Q: The target is reactive intermediate/imine deaminase: MDKQGIELPGAAKYGPYSAGVQSNGMFWLSGQIAVEFDDVKSQTQGALDKIDSLLKAANLSRDNICFAQILLADIDDFASMNEVYGSWIDSAEIKPARAAFAAAALPAGALVEIVVQGTR
The starting binder is an antibody Fv: VH: EVQLVQSGAEVKKPGSSVKVSCKASGGIFSFDIFSWVRQAPGQGLEWMGGILPIKDLTNYAQKFQGRVTITADESTSTAYMELSSLRSEDTAVYYCARLYKTEKGDVSASWGQGTLVTVSS VL: NFMLTQPHSVSESPGKTVTISCTRSSGDIGRYALYWYQQRPGSAPTTVIYRGTKRASGVPDRFSGSIDSSSNSASLTISGLKTEDEADYYCQSSGDPPLAPVFGGGTKLTVL
Where do they meet?

A: Every structure and binding outcome here is computed, with nothing measured. Numbering runs sequentially along each chain, and binder residues are marked heavy or light. Heavy CDR-H1 and CDR-H2 cover the target loops A12 to Y17 and A105 to A108. The light chain meets an acidic target loop at E36, F37 and D38. Each mutant is compared with the reference, the best design so far.

Q: What does heavy K55V/light Y32K do?

A: Predicted affinity is lower. In the reference, heavy K55 lies against target Y17 and P107 and forms a salt bridge with E113, while light Y32 rests on target E36 and F37. The mutant cannot be placed reliably, and neither change can be singled out.

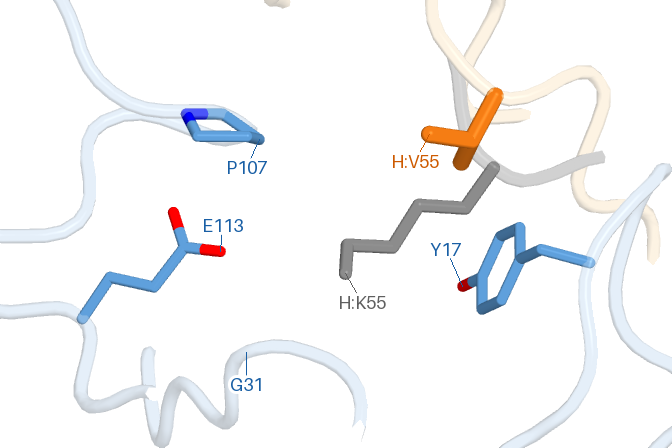
Heavy K55V, with the old side chain in gray, the new in orange, and target Y17, P107 and E113 in blue. The close-ups each come from a single predicted structure, whose polar contacts are dashed; the description keeps to bonds found in a majority of the models.

Q: And heavy F31Y/L52R?

A: This pair is predicted to destabilize the complex greatly. Heavy F31 normally covers target A105, L106 and P107, and heavy L52 touches target A108. No dependable pose emerges, but a long, charged arginine plausibly suits this nonpolar patch poorly.

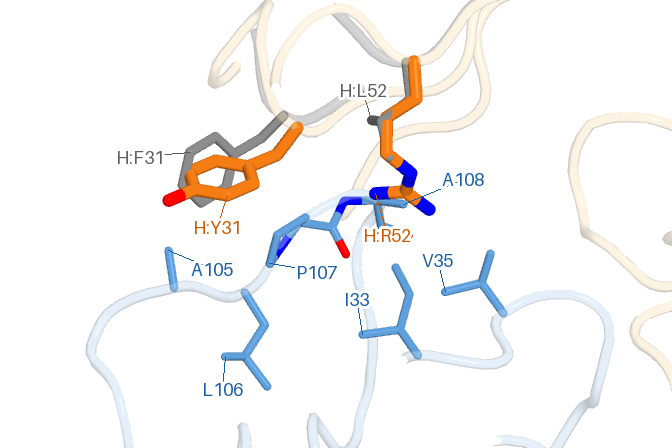
Heavy F31Y/L52R laid onto the reference pose, beside target A105, L106, P107 and A108.

Q: What about heavy K55F alone?

A: Predicted affinity is about the same. Phenylalanine keeps the backbone hydrogen bond to target G15 and the contact with P107, but gives up Y17 and the E113 salt bridge. Heavy L57 also loses target Y14. The salt bridge therefore looks dispensable.

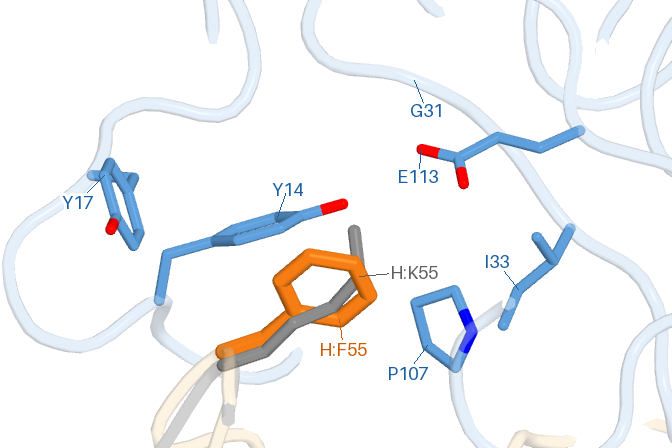
Heavy K55F near target Y14, Y17, P107 and E113.

Q: How does heavy L52W/light R31V fare?

A: It is inferior by the score. Light R31 had leaned on target F37 and bonded to D38 backbone to backbone. Tryptophan may be too bulky where heavy L52 met target A108, though the pose is uncertain and either change could be responsible.

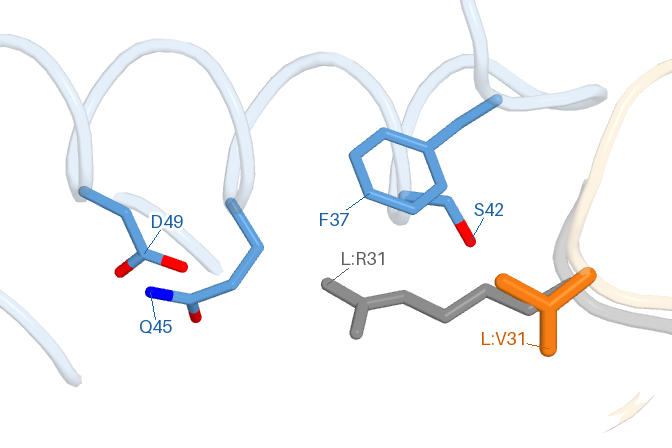
Light R31V near target F37, S42 and Q45.

Q: And heavy F31Y/light P98D?

A: The score is essentially level. Tyrosine reproduces the contacts of phenylalanine along target A105 to A108, although heavy K55 slips off target Y17. Light P98 only grazed the target, and aspartate makes no lasting contact. This tolerance of tyrosine points to heavy L52R as the likelier problem in the earlier pair.

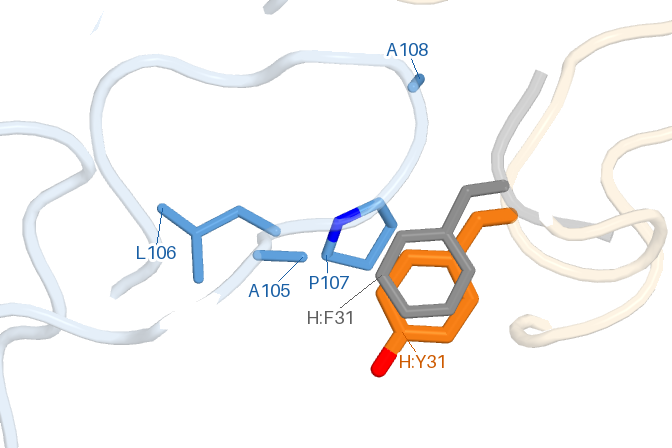
Heavy F31Y beside target A105, L106, P107 and A108.

Q: What happens with heavy I28R?

A: Predicted affinity is higher, and this mutant becomes the reference. Isoleucine at this CDR-H1 position had no stable contact, and arginine merely brushes target A105, so the contacts do not explain the gain.

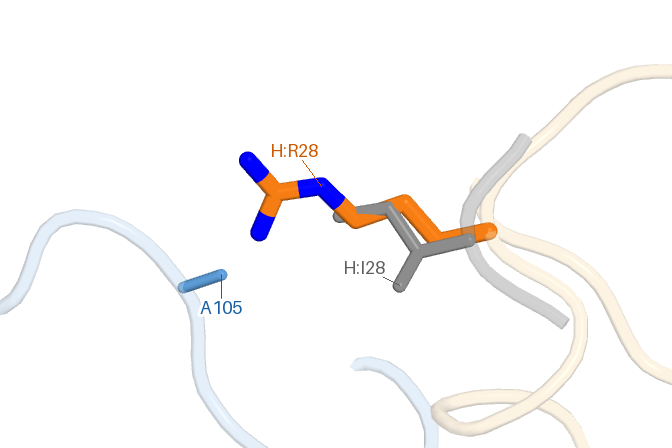
Heavy I28R near target A105.

Q: What of heavy D106E/light A33I?

A: Predicted stability hardly moves, so neither is kept. Heavy position 106 makes no persistent contact with either side chain. Light I33 retains the backbone bond to target E36 and adds packing against F37 and D38. Light S94 gains a hydrogen bond to target E36, but light R51 loses its packing and hydrogen bond with target D38, so the effects may cancel.

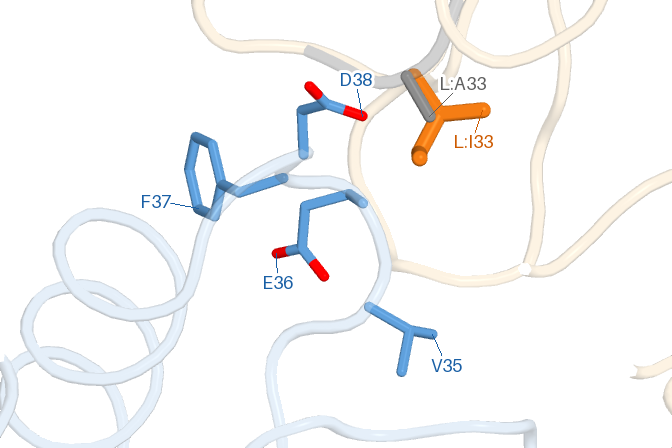
Light A33I beside target V35, E36, F37 and D38.

Q: And light R31K/D96E?

A: These changes are predicted to destabilize the complex. Lysine preserves the contacts with target F37 and D38 but lacks the hydrogen bond that arginine makes in this reference to S42, on a target helix. Light D96 sat near the like charge of target E36, whereas glutamate lies against target F37. Both changes conserve charge, which suggests that reach and shape matter, but their effects cannot be separated.

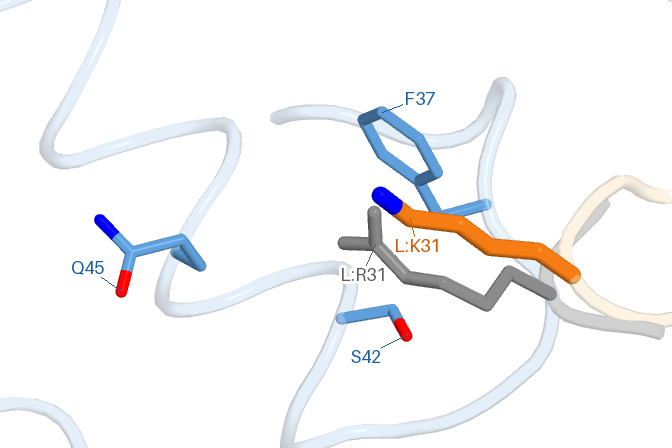
Light R31K near target F37, S42 and Q45.

Q: What does light R31G do?

A: Predicted affinity is lower. The packing on target F37 and the hydrogen bonds to D38 and S42 give way to glancing contacts, and heavy L57 loses target A12. Glycine removes the side chain and may also loosen CDR-L1, which would explain why even a backbone bond disappears.

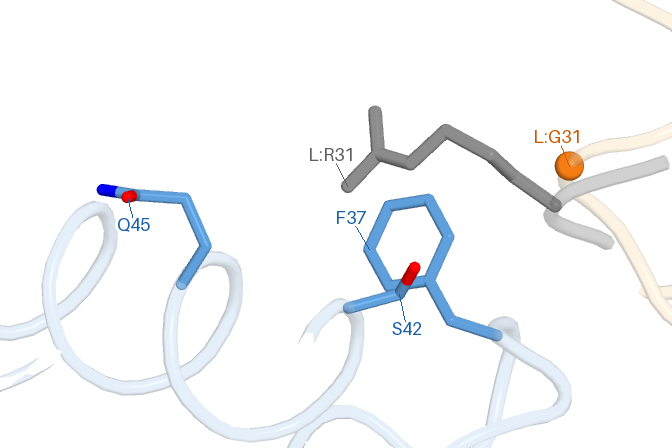
Light R31G with target F37, S42 and Q45.

Q: How about heavy R28L/K55I?

A: By the score, it is inferior. Leucine skims target A105 much as arginine did. Isoleucine keeps the links to target G15 and Y17 but loses P107 and E113. The cost could come from removing the favorable heavy R28, from leaving target P107 uncovered, or both.

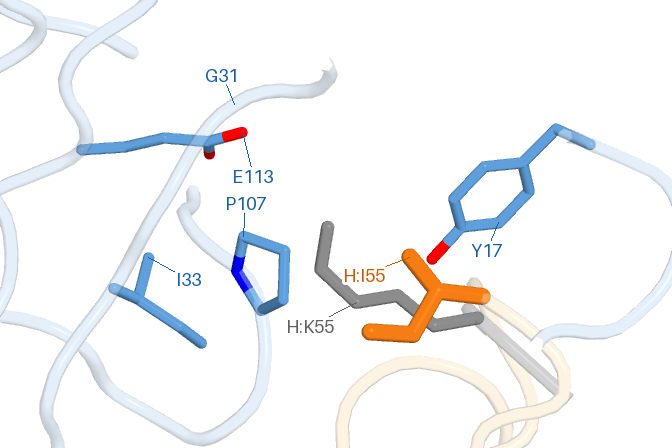
Heavy K55I near target Y17, P107 and E113.

Q: And heavy F31L/L52G?

A: Predicted affinity is far lower, and no trustworthy pose is found. Both changes shrink side chains that covered target A105 to A108. Lost hydrophobic packing is a reasonable explanation, although the share of each change is unknown.

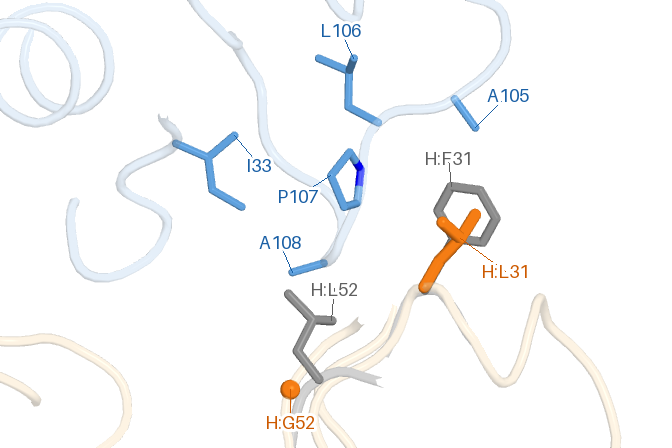
Heavy F31L/L52G beside target A105, L106, P107 and A108.

Q: What comes of heavy K55L/light S94P?

A: The pair is predicted to stabilize the complex, and both changes join heavy R28 in the reference. Leucine holds on to target Y17 and P107, without the E113 salt bridge or the backbone bond to G15. Light P94 touches target E36 as serine did. Elsewhere, light D96 no longer sits close to target E36, and heavy F31 loses target P107. Leucine may suit the two target rings, and proline may shape CDR-L3 so as to ease charge repulsion, but neither is tested alone.

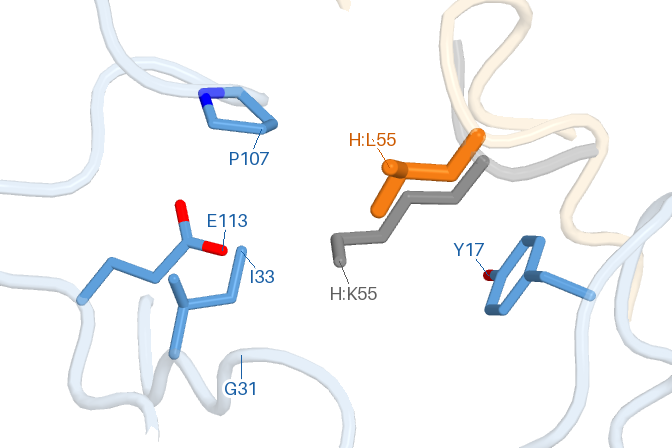
Heavy K55L near target Y17, P107 and E113.

Q: And light A33K?

A: Predicted affinity is much higher, making this the new reference. Alanine offered only a backbone bond to target E36. Lysine keeps it, adds a hydrogen bond to the backbone of target V35 and lies against D38. A long side chain with a positive, hydrogen-bonding tip seems well matched to this acidic loop. Isoleucine, in an earlier double mutant, added packing there with no net benefit.

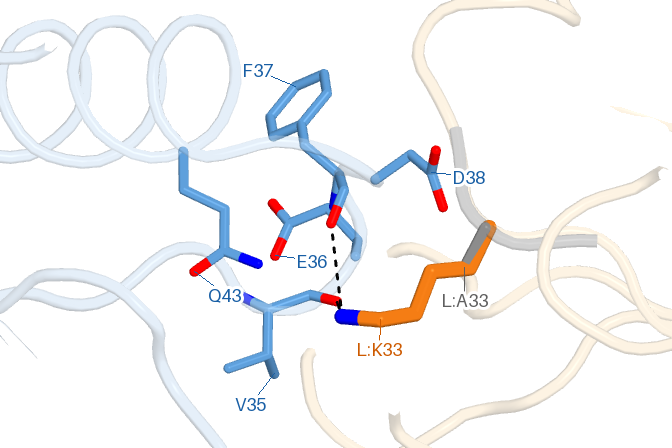
Light A33K beside target V35, E36, F37 and D38.

Q: What does heavy F31Y do by itself?

A: It ties with the reference by the score and is not kept. Either ring covers target A105 and L106, and the backbone bond to A108 persists. Heavy L55 also picks up a backbone hydrogen bond to target Y17, which comes and goes between models. The added hydroxyl appears neutral.

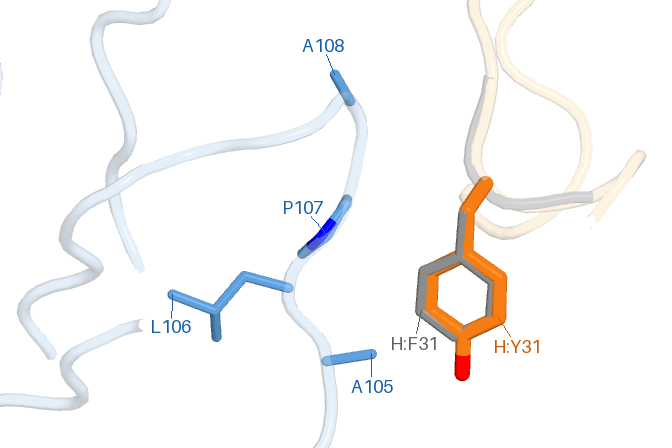
Heavy F31Y with target A105, L106, P107 and A108.

Q: And light R31N?

A: Predicted affinity is about unchanged, so the reference stands. Asparagine loses target F37 and S42 but keeps the backbone bond to D38, while light R51 stops packing against that aspartate. Set beside glycine, this suggests that the backbone bond matters more than the arginine side chain. Lysine also kept that bond in an inferior mutant, but it came with light D96E and an earlier reference.

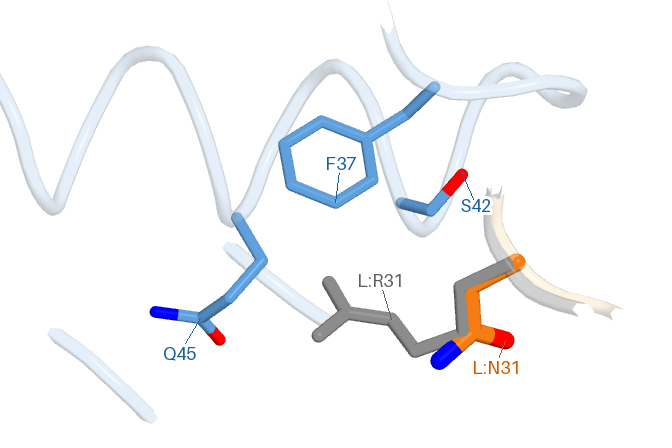
Light R31N near target F37, S42 and Q45.

Q: Which design is best overall?

A: The one carrying heavy I28R/K55L and light A33K/S94P. It is far superior to the start by the score, and its interface is predicted with confidence.
Its sequence is: VH: EVQLVQSGAEVKKPGSSVKVSCKASGGRFSFDIFSWVRQAPGQGLEWMGGILPILDLTNYAQKFQGRVTITADESTSTAYMELSSLRSEDTAVYYCARLYKTEKGDVSASWGQGTLVTVSS VL: NFMLTQPHSVSESPGKTVTISCTRSSGDIGRYKLYWYQQRPGSAPTTVIYRGTKRASGVPDRFSGSIDSSSNSASLTISGLKTEDEADYYCQSPGDPPLAPVFGGGTKLTVL

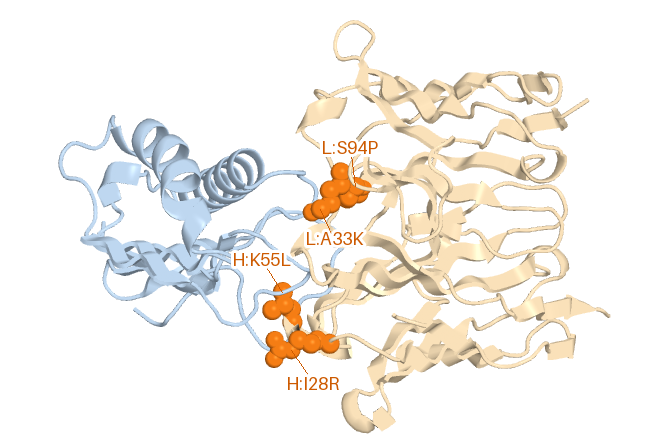
The whole final complex, with the target in pale blue, the binder in pale orange and the side chains that differ from the start as orange spheres.

Q: What does this target want from a binder?

A: The predictions favor nonpolar cover over target A105 to A108: an aromatic ring at heavy 31, either phenylalanine or tyrosine, with heavy I33, L52 and I54 alongside. At heavy 55 they favor a side chain that reaches target P107, as leucine does, with no need for a charge. Arginine is preferred at heavy 28, for reasons the contacts leave open.

On the acidic target loop, they favor lysine at light 33, supported by light Y32 against target E36 and F37, and by the salt bridge from light R51 to target D38. Light 31 can be arginine or asparagine, both of which keep the backbone bond to target D38. Light P94 is favored in company with heavy L55.

They argue against glycine at light 31 and, less directly, against replacing heavy L52 or light Y32. Every mutant altering either of those two has lower predicted affinity, though each also carries a second change.